The target is a DUF3830 family protein from Actinomycetes.

Target sequence: MSEADGWWFQRTWNDFRRGTARARLSWDGGSAGVLLYDEGVPRTAAAVRAALPLRTQVVNTAWSGEMLMATETFGLAAGAAENAVRLVRPGDLTWDGKYGEICVVYGDAECRLPSGPNTVTVFGQVTDNLEGLAAFGRRRRFHGAGALRLAAEEGA

Starting binder sequence: GVEEYIDEFFEREGAADVVLSFLLFIKVIVKHHELSEDASAEEIVSHMGPDEEEQMMQLARGNGLDVSVDDLVALISSVARHARRLQ

Predicted starting complex, target first:
Amino acid sequence: MSEADGWWFQRTWNDFRRGTARARLSWDGGSAGVLLYDEGVPRTAAAVRAALPLRTQVVNTAWSGEMLMATETFGLAAGAAENAVRLVRPGDLTWDGKYGEICVVYGDAECRLPSGPNTVTVFGQVTDNLEGLAAFGRRRRFHGAGALRLAAEEGA
Amino acid sequence: GVEEYIDEFFEREGAADVVLSFLLFIKVIVKHHELSEDASAEEIVSHMGPDEEEQMMQLARGNGLDVSVDDLVALISSVARHARRLQ
């Protein structure tokens, strides 16, 4: 009996329509634009937008790689998971309803819990200054928690 | 010993942000392993995997706290004591 016969890691490619809603992610010393996927994940995007502005402390998640996790547990009313993926890209913003967790990917990462592989909803993407975000994120590994703010931008 | 060293480190002026950073990371560990909020340092460490251990060590090194993985129980115990005094 071989596990190899029936087992594959599957990648869910992000081919869905994204949307037009904009936000801004900021930290001490920088900011980046964010596209929220209000067409691709309408329930999750709506729940996130309703909670803006968000201000939270984040830590690095070593078990996932170059990913920041908000230390607050959020109660977003997003319903069943949308665009649930394991494979994420630098700049992805993610929601995990199982734990009430928002994360921001700043480099090479794979969605994991300490117990193993995990899936999350990708609800948005950083649109610029990924290099600045990554520098902020790498500082979390050695210097500890830092503050992130996510705020709506389209109503300006 | 190591316990006294760690306590002295966290008693230094300006250490409150360092204590908070450790506390926030420990809270994430406790949450992801579904442990009680009252879990002992020994219980927390017994559930930690290598990646969690390494992140604790990176945080210690980045803040100038000279400890090893063998010191994790002492470190987490000290964080818990000093975190209570902050709030």

Every structure and binding outcome here comes from prediction, and none has been measured.

## Glu52, Gln55 and Leu59

What happens when the binder's fourth helix takes p.Glu52Asp, p.Gln55Asn and p.Leu59Glu?

The mutant is a far poorer predicted binder than the starting design, with no reliable placement on the target. Originally, Glu52 rests against the target's Trp63 and Pro114, Gln55 hydrogen-bonds to the backbone of its Asn60 and Ala62, and Leu59 touches its His143. The shorter Asp and Asn may fall short of these partners, while Glu puts charge into a nonpolar contact. Any of these could be responsible.

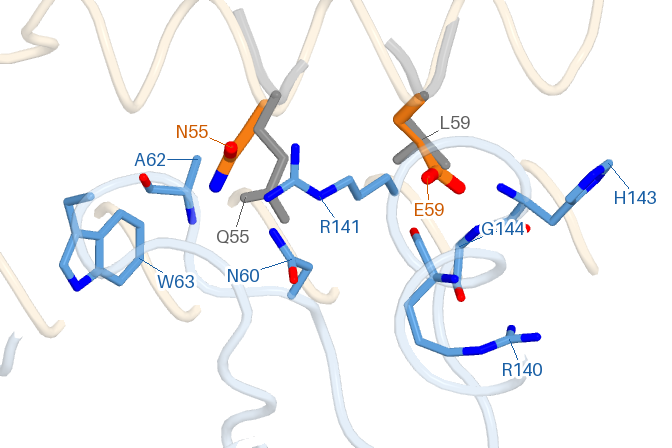
The changes p.Gln55Asn and p.Leu59Glu, laid onto the earlier pose near the target's Asn60, Ala62 and His143, with old side chains gray, new ones orange and target residues blue. The close-ups each come from a single predicted structure, whose polar contacts are dashed; only those that persist from model to model count as bonds in the text.

## His32, Asp51 and Glu52

How does the binder fare with p.His32Gln, p.Asp51Asn and p.Glu52Ser?

It is a far poorer predicted binder, and its pose is uncertain. His32, on the second helix, sits among the target's Trp63, Met69 and Pro114 and hydrogen-bonds to its Glu101. The binder's Asp51 and Glu52 also meet that tryptophan. Gln can hydrogen-bond but has no ring, and Ser has little reach, so packing here may suffer in several ways at once.

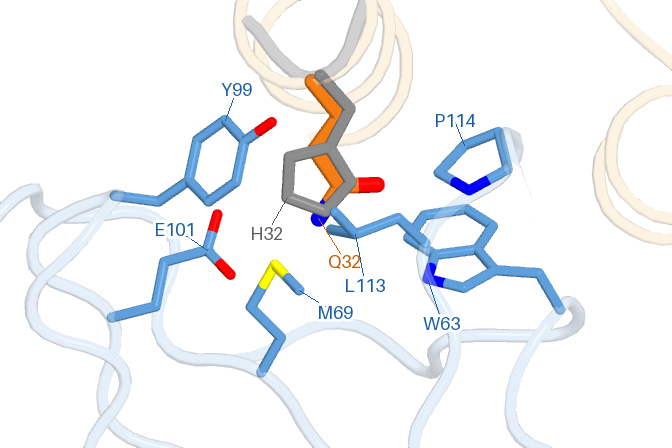
The change p.His32Gln, overlaid on the earlier pose among the target's Trp63, Met69, Glu101 and Pro114.

## Glu52 and Leu59

What follows from p.Glu52Ala with p.Leu59Lys?

This pair gives a far poorer predicted binder that cannot be placed with confidence. Ala removes most of the side chain that met the target's Trp63 and Pro114. Lys brings positive charge toward the target's His143, near several arginines. Either could be costly.

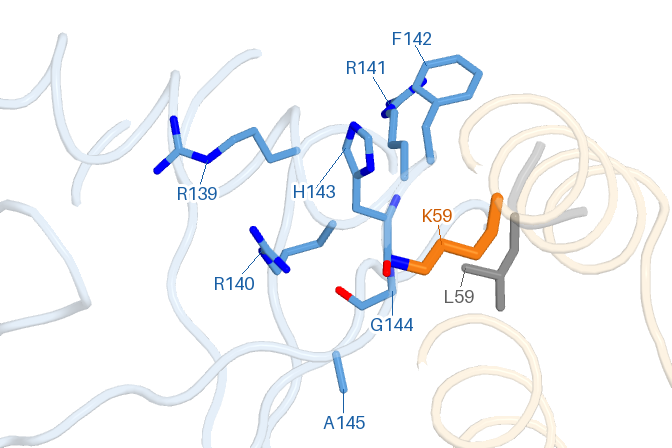
The change p.Leu59Lys, overlaid on the earlier pose beside the target's Arg139 to Ala145.

## Ser21 and Ala74

What do p.Ser21Asp and p.Ala74Ser do together?

They yield a far poorer predicted binder, with no dependable pose. Ser21, on the second helix, nestles against the target's Gly144 and hydrogen-bonds to the backbone of its Ala145. A larger, charged Asp may fit badly so close to the main chain. Ala74, on the fifth helix, has no lasting target contact, though its change could affect the fold.

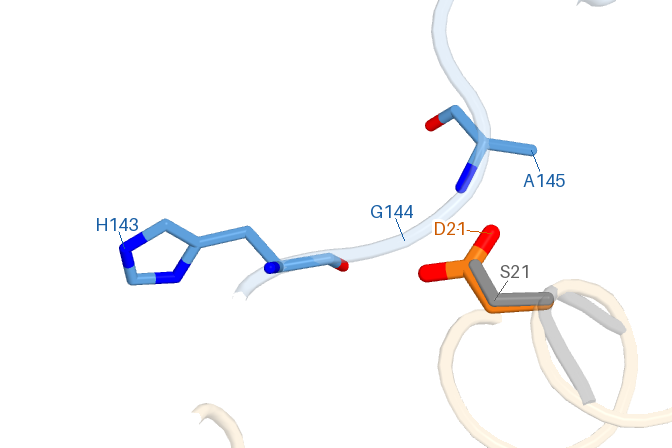
The change p.Ser21Asp, overlaid on the earlier pose by the target's His143, Gly144 and Ala145.

## Leu24, Phe25 and Lys31

How does the second helix respond to p.Leu24Gly, p.Phe25His and p.Lys31Asn?

The result is a far poorer predicted binder, lacking a trustworthy pose. Leu24 covers the target's Gln57 and Thr71, and Phe25 meets its Trp63. Lys31 forms a salt bridge with the target's Glu101 and hydrogen-bonds to its Thr73 and Tyr99 backbone. Gly removes a side chain and tends to weaken helices, His is more polar than Phe, and Asn lacks lysine's length and charge. Their effects cannot be separated.

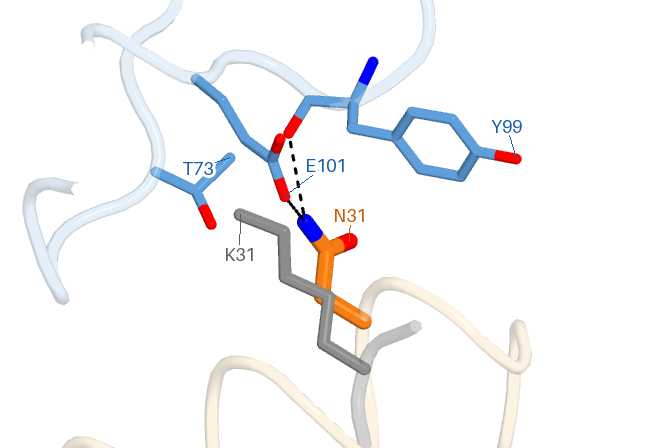
The change p.Lys31Asn with the target's Thr73, Tyr99 and Glu101.

## His32

What is the effect of p.His32Ile alone?

The mutant is a far poorer predicted binder. Ile still touches the target's Trp63, Met69 and Pro114, but cannot make histidine's hydrogen bond to Glu101. The neighboring binder residue, Lys31, also loses its bond to the target's Tyr99 backbone. Nonpolar packing alone therefore seems insufficient here.

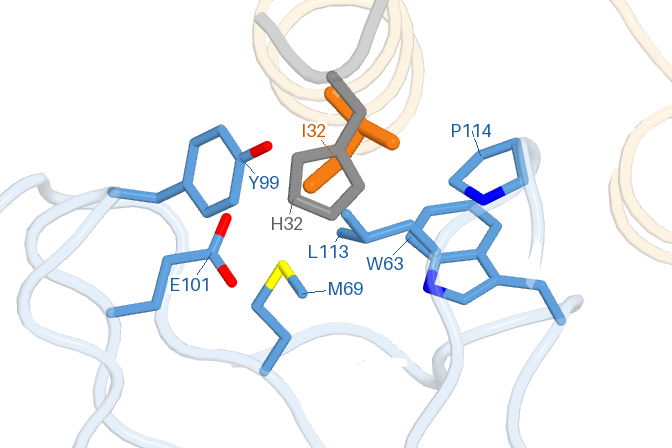
The change p.His32Ile among the target's Trp63, Met69, Glu101 and Pro114.

## Leu59

Where does p.Leu59Asp leave the design?

It is a far poorer predicted binder, with no well-defined pose. A short, charged side chain replaces the leucine lying against the target's His143. Mutants carrying Glu or Lys here also do badly, which suggests a need for nonpolar contact, although only Asp is tested alone.

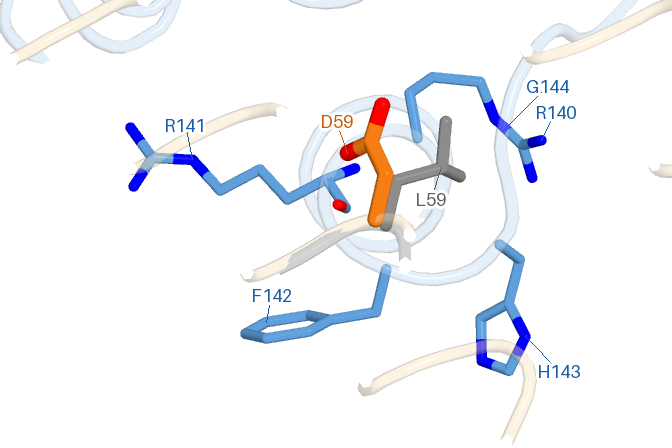
The change p.Leu59Asp, overlaid on the earlier pose near the target's Arg140 to Gly144.

## Phe25, Leu59 and Asn63

What comes of combining p.Phe25Trp, p.Leu59Ala and p.Asn63Ile?

A far poorer predicted binder results, its position unresolved. The bulkier ring may crowd the target's Trp63, and Ala offers its His143 less surface. The Ile side chain cannot reproduce the hydrogen bond from the binder's Asn63 to the target's Phe142 backbone. No single cause is isolated.

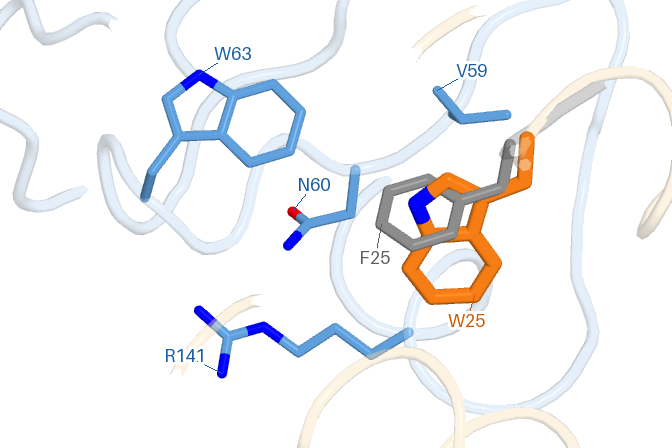
The change p.Phe25Trp, overlaid on the earlier pose near the target's Val59, Asn60, Trp63 and Arg141.

## Met57, Gln58 and Asp66

How do p.Met57Leu, p.Gln58Glu and p.Asp66Glu affect the binder?

The mutant is a better predicted binder and replaces the starting design as the running best, carrying all three changes forward. Glu58, on the fourth helix, keeps glutamine's contact with the target's Phe142 and adds a salt bridge to its Arg141. Binder positions 57, on that helix, and 66, in a loop, make no persistent target contact before or after. The salt bridge may help, but cannot be credited separately.

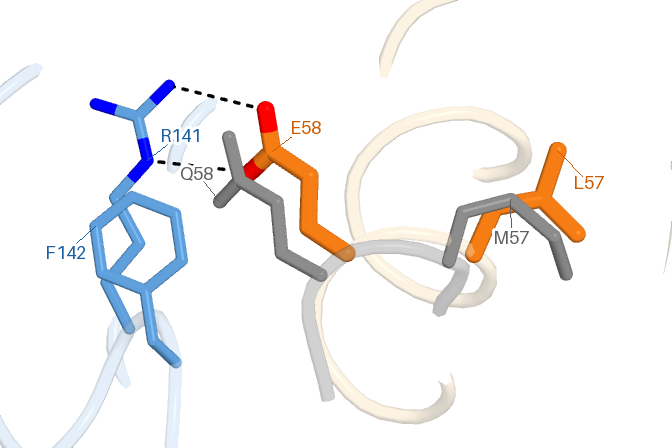
The changes p.Gln58Glu and p.Met57Leu with the target's Arg141 and Phe142.

## Glu58

What does p.Glu58Trp do to the new running best?

It makes a poorer predicted binder, so Glu stays. Trp still meets the target's Phe142, but the salt bridge is gone. The binder's Gln55 also trades its hydrogen bonds to the target's Asn60 and Ala62 backbone for one to the Arg141 backbone. The large ring may be disturbing the local fit.

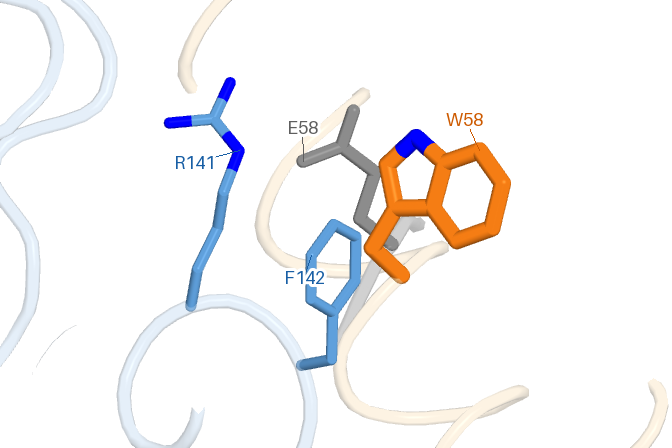
The change p.Glu58Trp beside the target's Arg141 and Phe142.

## Met56

What happens with p.Met56Ala in the fourth helix?

This mutant is a better predicted binder and becomes the running best. Neither Met nor Ala keeps contact with the target, yet new contacts appear elsewhere. The binder's Lys27 and Asn63 hydrogen-bond to the backbone of the target's Thr71 and His143, respectively, and its Ile29 reaches the target's Trp63. Small, helix-friendly Ala may let the binder's helices settle differently.

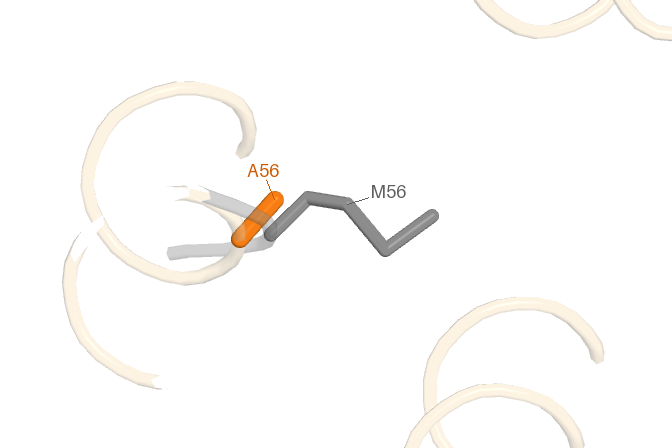
The change p.Met56Ala, with no target residue near enough to be drawn.

## Leu24, His32 and Asp51

How does a mutant with p.Leu24His, p.His32Leu and p.Asp51Leu compare?

It is a far poorer predicted binder than the running best, and no convincing pose emerges. His brings polarity to leucine's contact with the target's Gln57 and Thr71, while Leu51 removes a charge beside its Trp63. Leu32, like Ile earlier, cannot hydrogen-bond to the target's Glu101, a plausible but unisolated cause.

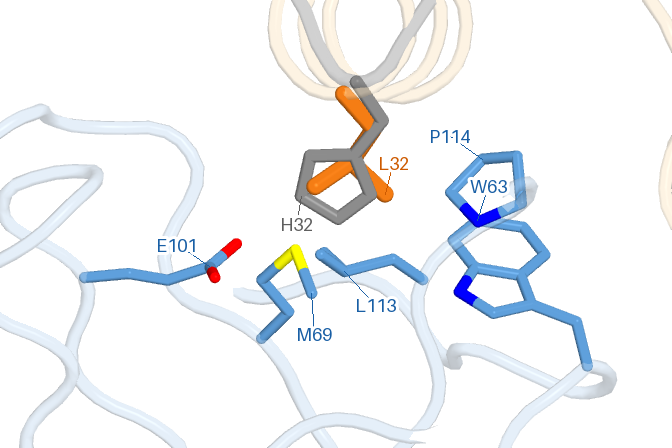
The change p.His32Leu among the target's Trp63, Met69, Glu101, Leu113 and Pro114.

## Asn63

What is the consequence of p.Asn63Lys?

The design becomes a far poorer predicted binder, without a reliable pose. The binder's Asn63, on the fourth helix, hydrogen-bonds to the target's His143 backbone. Lys can donate hydrogen bonds but is longer and charged. Together with the earlier Ile mutant, this suggests that a compact polar group suits the site.

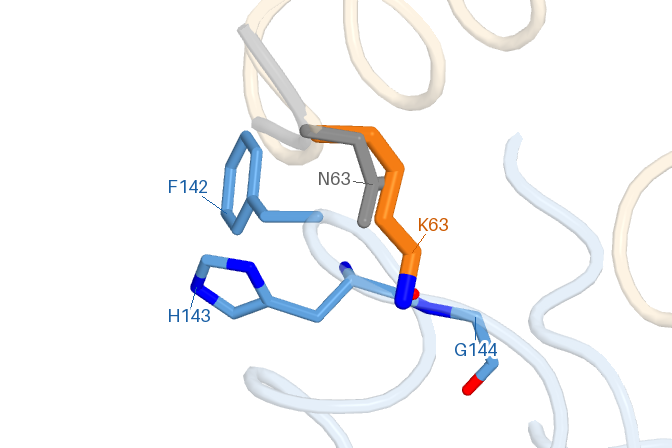
The change p.Asn63Lys, overlaid on the earlier pose by the target's Phe142, His143 and Gly144.

## Ser21 and Leu24

What do p.Ser21Ala and p.Leu24His bring about?

They produce a far poorer predicted binder whose placement is doubtful. Ala lacks the hydroxyl for bonding to the target's Ala145 backbone, and His again replaces the leucine against its Gln57 and Thr71. Either change, or both, may matter.

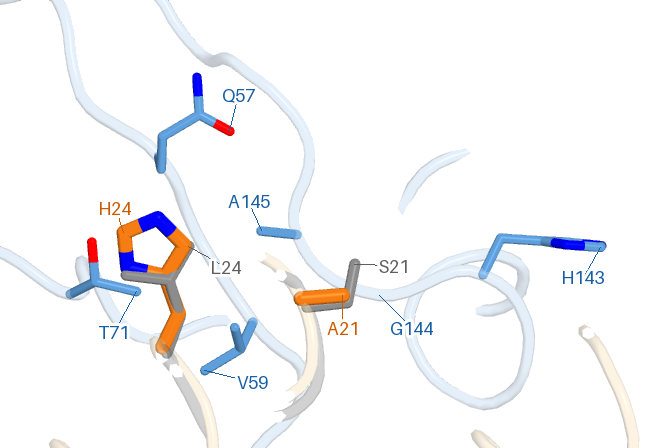
The changes p.Leu24His and p.Ser21Ala near the target's Gln57, Thr71, Gly144 and Ala145.

## Leu24 and Lys27

How do p.Leu24Thr and p.Lys27Arg turn out?

The mutant is a far poorer predicted binder, and its pose shifts. Thr24 keeps the target's Thr71 but exchanges Gln57 for Val59, while Arg27 loses lysine's bond to the Thr71 backbone. The binder's Asp17 and Leu20 now reach the target's Ala145, but its Lys31 lets go of the target's Thr73 and its His32 of Met69. The smaller Thr or the broader Arg may unseat the helix.

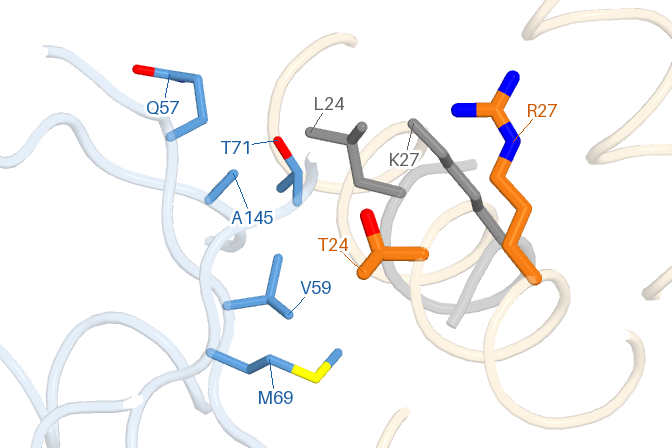
The changes p.Leu24Thr and p.Lys27Arg near the target's Gln57, Val59 and Thr71.

## Lys31 and Asp51

What results from p.Lys31Tyr with p.Asp51Tyr?

This is a far poorer predicted binder, with no credible pose. Tyr31, like Asn earlier, cannot form lysine's salt bridge with the target's Glu101, and Tyr51 adds bulk beside its Trp63. The lost charge is a likely contributor, though never tested alone.

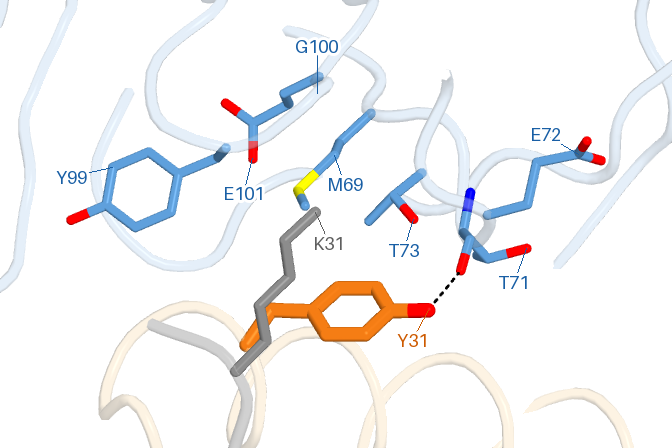
The change p.Lys31Tyr near the target's Thr73, Tyr99 and Glu101.

## Glu34 and Glu58

How does the running best respond to p.Glu34Pro and p.Glu58Gln?

The mutant is a better predicted binder, and both changes are kept. Glu34, in a binder loop, only grazes the target's Tyr99, and Pro has no lasting contact, though it may stiffen the loop. The binder's His32 gains contact with that tyrosine but leaves the target's Leu113, and its Phe25 leaves the target's Trp63. Gln58 still meets the target's Phe142 without the Arg141 salt bridge, which thus appears dispensable. The contacts do not clearly explain the gain.

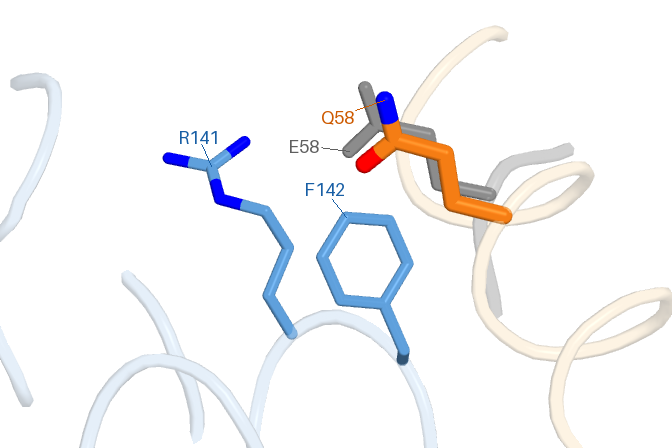
The change p.Glu58Gln beside the target's Arg141 and Phe142.

This last mutant is the best overall and a far better predicted binder than the start, with a confidently modelled interface. It carries p.Glu34Pro, p.Met56Ala, p.Met57Leu and p.Asp66Glu, while position 58 is back to Gln.

Final binder sequence: GVEEYIDEFFEREGAADVVLSFLLFIKVIVKHHPLSEDASAEEIVSHMGPDEEEQALQLARGNGLEVSVDDLVALISSVARHARRLQ

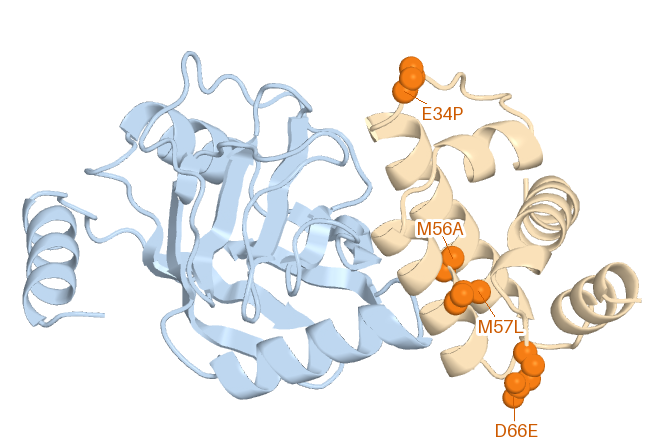
The whole final complex, with the target pale blue, the binder pale orange and side chains that differ from the start as orange spheres.

On the binder's second helix, the predictions favor a small hydroxyl at 21 for the target's Ala145 backbone, leucine at 24 against its Gln57 and Thr71, and lysines at 27 and 31 for its Thr71 backbone and Glu101, respectively. At 32 they favor histidine, which both fits against the target's Trp63 and Met69 and hydrogen-bonds to its Glu101.

On the fourth helix, they favor Glu52 beside the target's Trp63, Gln55 bonding to its Asn60, and Gln or Glu at 58 against its Phe142. Nonpolar Leu59 and compact, polar Asn63 suit the target's His143.

Single changes argue most directly against a purely nonpolar residue at binder position 32, a short acidic one at 59, a long basic one at 63 and a bulky ring at 58. The other preferences rest on combined changes and are less certain. All the lasting changes lie at positions with little or no target contact, so the predictions favor preserving the interface side chains and adjusting the scaffold that holds them.